The target is a bacterial PilZ domain-containing protein.

Target sequence: MFEAKRRFQRIRTDAEAKISAPIMGGVPDKARVGELGLGGCLFHTEERIGVGRMFMLYLNLAGREVSAVVKILYDYVNEDGMVCSGAEFLDVEDEDLAVLTGFIDKHVSGTPATLN

Starting minibinder: NVNVDVDVDIDVDGNNVFVILYVDDDVYVFATNGEPYPVDGDGDLSKEVEEDDDSKTLTGTLIKDGYIYTVTVVYDKENETAEIVDLTVTPAQ

The predicted pose of the binder on its target:
Amino acid sequence: MFEAKRRFQRIRTDAEAKISAPIMGGVPDKARVGELGLGGCLFHTEERIGVGRMFMLYLNLAGREVSAVVKILYDYVNEDGMVCSGAEFLDVEDEDLAVLTGFIDKHVSGTPATLN
Amino acid sequence: NVNVDVDVDIDVDGNNVFVILYVDDDVYVFATNGEPYPVDGDGDLSKEVEEDDDSKTLTGTLIKDGYIYTVTVVYDKENETAEIVDLTVTPAQ
């Protein structure tokens, strides 16, 4: 029997993030991260960034900043008119990975009944 | 024998189901809405979506390097959950 799961567990959250913007204007420099895992995240912005785009995302996790190189895998527009982007992490420094891991572990331990 | 790492992620937001197929370093997306596309990689992609009152079933197909990769996901509308019910790799003719 084969049961498929996400490669990494994801949690629901509401974290501020900053985007290292491209040269051109009109790309948002702020994002809200709604789902987060060790392998990627789902975040929303006011404007579309684009599938396949790669950039630096700076996540604020309970006052600790984690930086990650991300690539957009898909996007869609939610009911509020915000653009939601699903992205995978391509690179996270070891020090930041430890912060990310600790944040996810604490969130899972703190609210197991309301996540999933 | 082919040593190929195959993995699948599913992301769900309301009525949108995104199936992300990883074949080694290549990445492909099948969605219930819109055409399938490679994020990274090549090959022939197709999908089929069946919908009834309670569920959506997405079957994604990738033909690449002489193999057929098939992934089937069932999305439960009431519970807003998705499940991989089949993932196969077979030689192409």

Every structure and effect on binding described here is a computer prediction, not a measurement.

## Round 1: D11N

Does D11N do anything to the starting design's binding?

Prediction: Not really, it is neutral. In a binder loop, Asp11 forms salt bridges with the target's Arg6 and Arg10 but lies near the like-charged Glu35. Asparagine sheds both attraction and repulsion, which may offset each other, and keeps the hydrogen bond and packing with target Tyr74. Binder Asp13 loses its hydrogen bond to target Tyr76. The starting design stays.

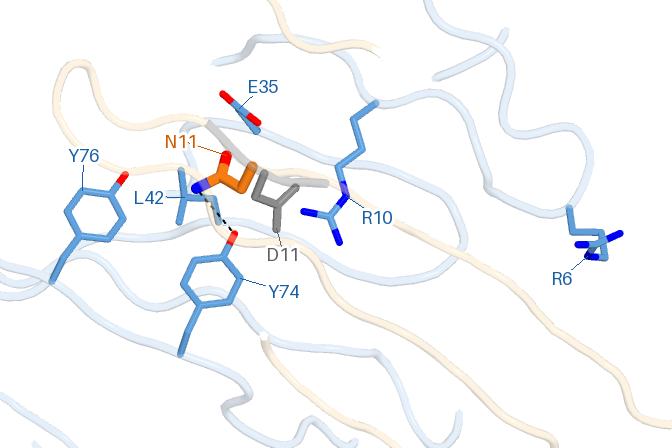
D11N, with the old side chain gray, the new one orange and target residues, including Arg6, Arg10, Glu35 and Tyr74, blue. In every panel, a dashed line is a polar contact in that particular model; the discussion ignores those that don't recur across predictions.

## Round 2: F18G

How does F18G fare against the best design so far?

Prediction: It fares far worse. Phe18, on the binder's second strand, rests against the target's Tyr74 and Tyr76. Glycine removes the ring and tends to loosen strands, and either could explain why no reliable complex is modelled. Phe18 stays.

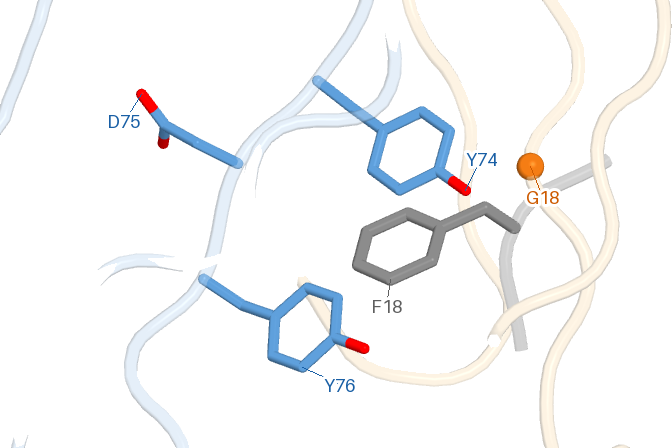
F18G beside target Tyr74, Asp75 and Tyr76.

## Round 3: D40I

Is the D40I variant going to bind the target worse?

Prediction: Yes, far worse. Asp40, on the binder's fourth strand, forms a salt bridge with target Lys71. Isoleucine offers the lysine no polar partner, a likely reason the variant finds no dependable placement. The mutation is dropped.

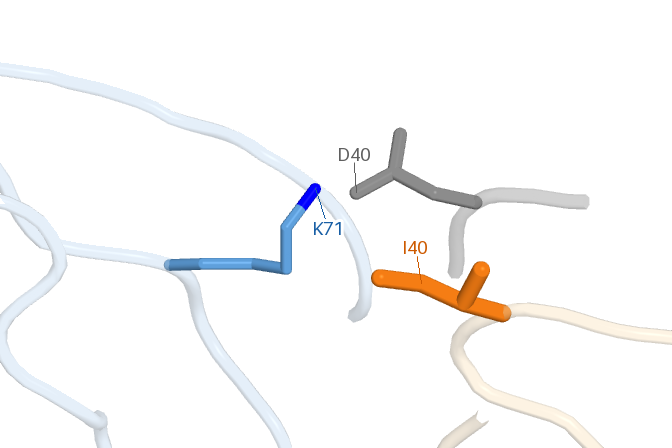
D40I near target Lys71.

## Round 4: Y37R

Is Y37R worse at binding than the best design so far?

Prediction: Yes, it is worse. Also on the fourth strand, binder Tyr37 lies against target Val51 and hydrogen-bonds to the backbone of target Leu73. Flexible, charged arginine probably suits this greasy patch poorly, and the modelled arrangement becomes uncertain. Tyr37 stays.

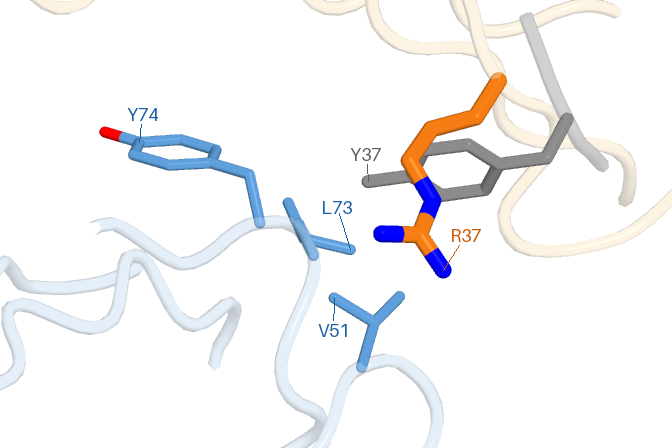
Y37R with target Val51, Leu73 and Tyr74.

## Round 5: Y37P

If we swap in Y37P, does the binder hold on any differently?

Prediction: Yes, it loses much of its hold, and no convincing complex emerges. Like arginine, proline cannot reproduce the tyrosine's ring and hydroxyl. It also lacks a backbone NH and may disrupt the strand, which could explain the larger loss. It is discarded.

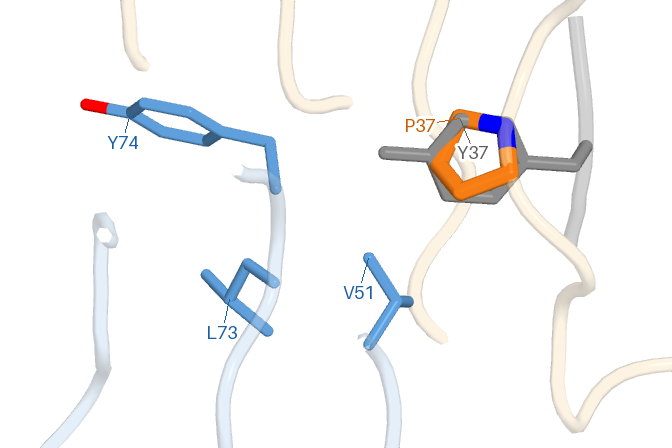
Y37P laid onto the earlier design's pose, beside target Val51, Leu73 and Tyr74.

## Round 6: A31D

Does A31D weaken the interaction with the target?

Prediction: No, the interaction tightens greatly. Position 31, on the binder's third strand, makes no lasting target contact as either residue. Elsewhere, binder Asp13 and Asn16 gain contact with target Leu42 and Tyr76, respectively. Binder Asp11 no longer sits near target Glu35, and binder Ile20 leaves target Tyr74. The effect appears indirect, and these contacts do not clearly explain its size. A31D is carried forward.

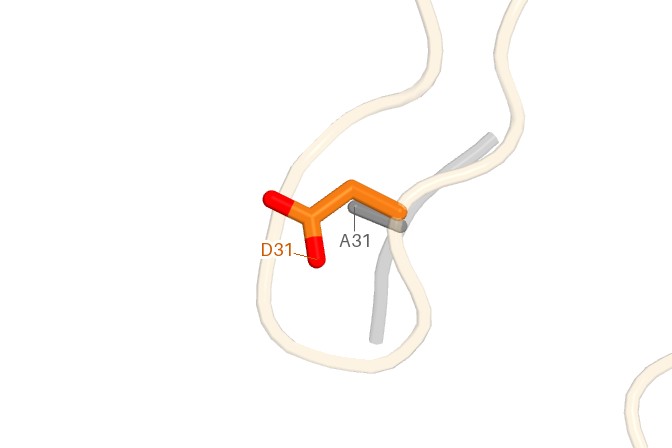
A31D, with no target residue close enough to draw.

## Round 7: D40N

Does D40N change binding at all?

Prediction: Not really. The binder's salt bridge to target Lys71 becomes a hydrogen bond. Set beside the isoleucine result, this suggests that a polar partner for the lysine matters more than a full charge. Asp40 stays.

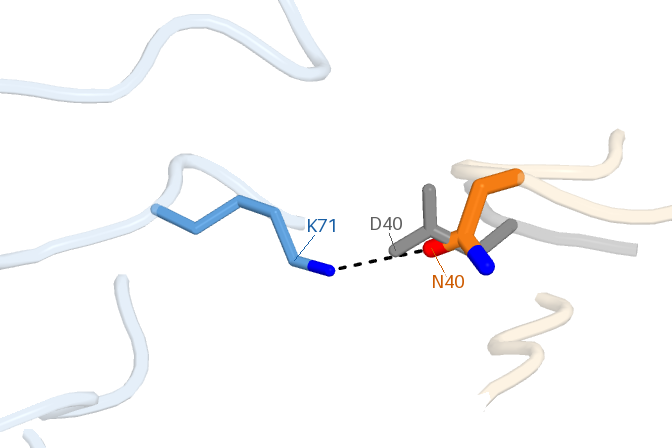
D40N near target Lys71.

## Round 8: N16H

How does N16H compare with the best design so far?

Prediction: It fares about equally. At this binder loop position, asparagine and histidine both lean on target Tyr76, so the ring seems to add little. Asn16 is retained.

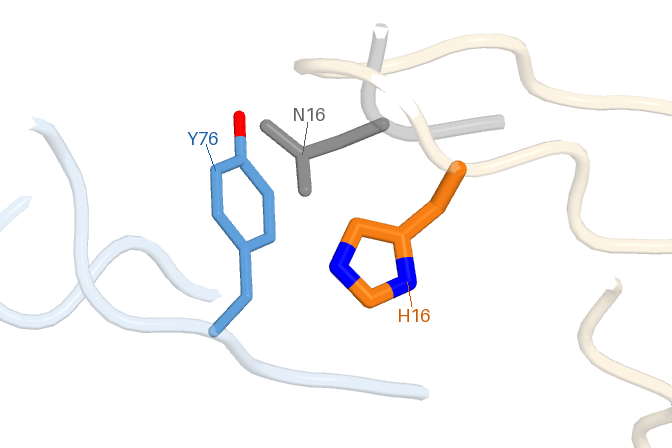
N16H beside target Tyr76.

## Round 9: D11P

Will the D11P variant bind worse?

Prediction: No, better. Binder Asp11 gives up its salt bridge to target Arg10 and its hydrogen bond to Tyr74, while proline nestles against Tyr74 and Tyr76. The binder shifts, and its Asp9 takes over both polar contacts and also touches Tyr74. Binder Asp13 loses packing with target Leu42 and Tyr76, and binder Asn16 leaves Tyr76.

Proline often sits well against aromatic rings and may stiffen the loop helpfully, which the neutral D11N would not do. D11P joins A31D in the best design so far.

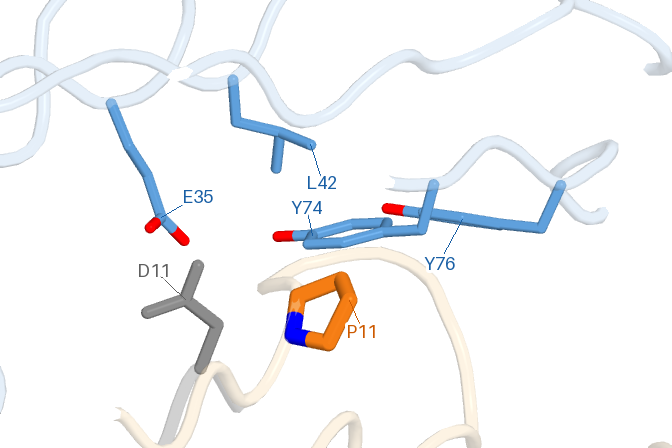
D11P, with the old binder laid onto the new pose, near target Glu35, Leu42, Tyr74 and Tyr76.

## Round 10: G14Y

Is G14Y a poorer binder than the best design so far?

Prediction: No, it is equivalent. Gly14, in a binder loop, only grazes target Tyr76, whereas tyrosine settles against it. The added contact brings no clear benefit, so Gly14 stays.

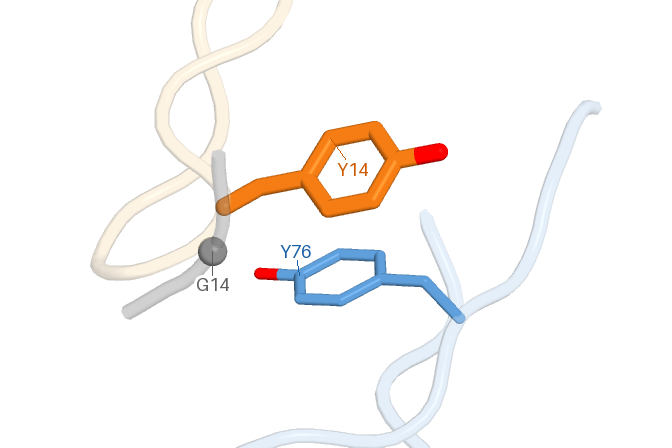
G14Y beside target Tyr76.

## Round 11: E83W

With E83W swapped in, does the binder's grip change?

Prediction: Not really, it is much as before. Glu83, on the binder's eighth strand, touches target Glu3, and tryptophan reaches Met1 as well. Chain ends are often mobile, so contact there may be worth little. The mutation is not kept.

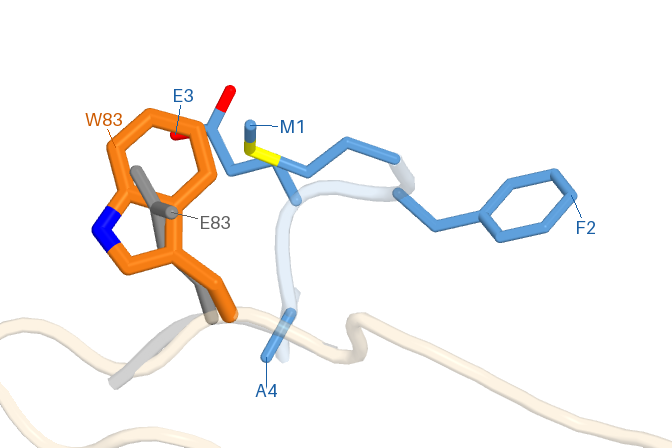
E83W by target Met1, Phe2, Glu3 and Ala4.

## Round 12: D40W

Does D40W weaken the interaction?

Prediction: Yes, it does. Tryptophan gives up the binder's salt bridge and hardly reaches target Lys71. This fits the earlier results, in which aspartate and asparagine supply an oxygen to the lysine and isoleucine cannot. Asp40 stays.

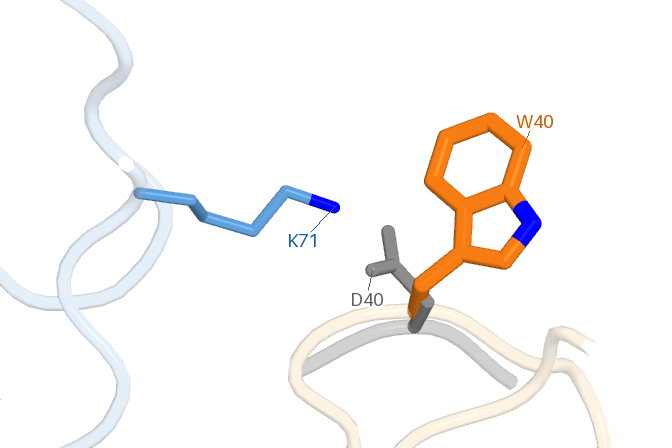
D40W near target Lys71.

## Round 13: T72V

Does T72V have any effect on binding?

Prediction: Not really, it is neutral. On the binder's seventh strand, neither threonine nor the similarly shaped valine keeps in touch with the target. Thr72 remains.

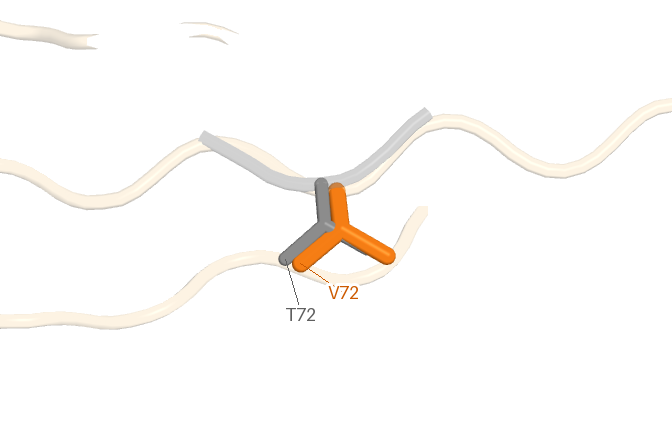
T72V, with no target residue near enough to show.

## Round 14: P11V

How does P11V fare against the best design so far?

Prediction: It fares worse. Valine keeps contact with target Tyr74 but not Tyr76. Binder Asp9 loses its hydrogen bond and packing with Tyr74, and binder Val12 loses its backbone hydrogen bond to target Glu35. Binder Asp13 and Asn16 regain Tyr76, and Ile20 regains Tyr74, without making up the loss. This suggests that proline contributes loop shape as well as a nonpolar surface. Pro11 stays.

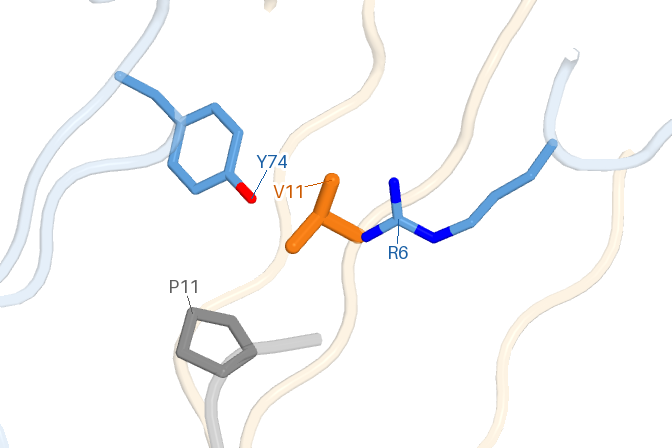
P11V, with the old binder laid onto the new pose, near target Arg6 and Tyr74.

## Round 15: I84V

Is I84V going to bind the target worse?

Prediction: No, about equally. Ile84, on the binder's eighth strand, touches target Ala4, and the smaller valine touches Phe2 as well. Again, extra contact near the target's N-terminus seems to matter little. Ile84 stays.

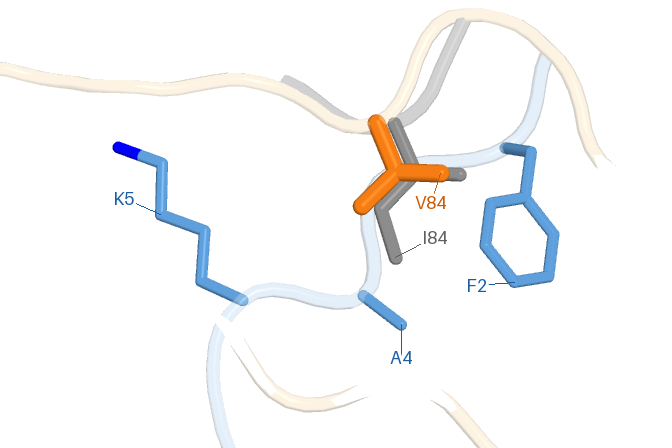
I84V by target Phe2, Ala4 and Lys5.

## Round 16: V12Y

Is V12Y worse at binding than the best design so far?

Prediction: No, it is better. Binder loop residue Val12 lies against target Arg12 and Glu35, with a backbone hydrogen bond to Glu35. Tyrosine keeps these contacts, extends across target Gly34, Leu42 and His44, and hydrogen-bonds to His44. Binder Asp13 gains a hydrogen bond to His44 too. The larger ring probably covers surface that valine cannot reach. V12Y is carried forward.

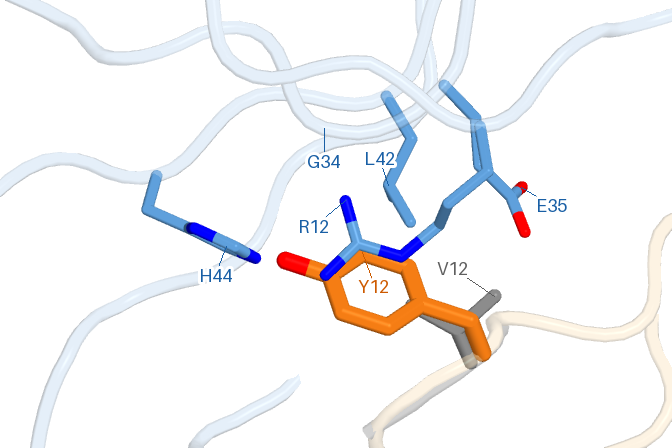
V12Y among target Arg12, Gly34, Glu35, Leu42 and His44.

## The final design

The best design overall combines A31D, D11P and V12Y. It is predicted to bind far better than the starting design, with a confidently modelled interface.

Final sequence: NVNVDVDVDIPYDGNNVFVILYVDDDVYVFDTNGEPYPVDGDGDLSKEVEEDDDSKTLTGTLIKDGYIYTVTVVYDKENETAEIVDLTVTPAQ

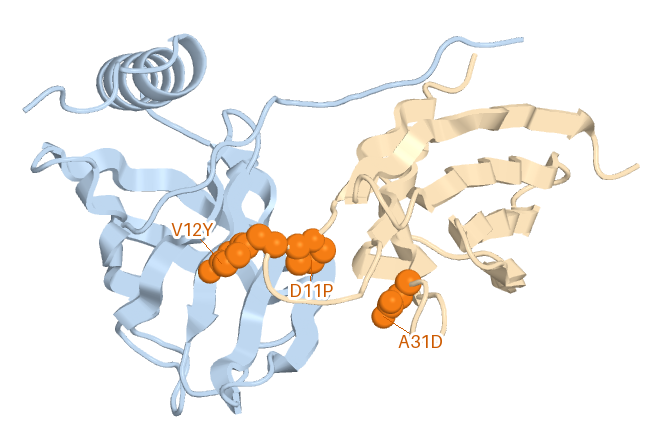
The final complex, with the target pale blue, the binder pale orange and side chains that differ from the start as orange spheres.

## What this target wants

The predictions favor ring-shaped side chains against the target's Tyr74 and Tyr76. Binder Phe18 meets both, and Pro11, preferred over aspartate and valine, rests on Tyr76 in the final model. Next door, tyrosine at position 12 suits the surface around target Gly34, Leu42 and His44. Polar contacts flank this loop: binder Asp9 engages target Arg10 and Tyr74, while Asp13 hydrogen-bonds to His44, Tyr76 and Asn78.

The target's Val51 and Leu73 form a nonpolar patch covered by binder Ile20, Val39 and Tyr37, the last also hydrogen-bonding to Leu73's backbone. Target Lys71 favors a small polar partner at binder position 40, either aspartate or asparagine. Aspartate at 31 is strongly favored, although it makes no steady target contact.

The predictions argue against glycine at 18, arginine or proline at 37, hydrophobic residues at 40 and valine in place of Pro11. They offer little reward for added bulk at 14 or 16, or for extra contact with the target's N-terminus.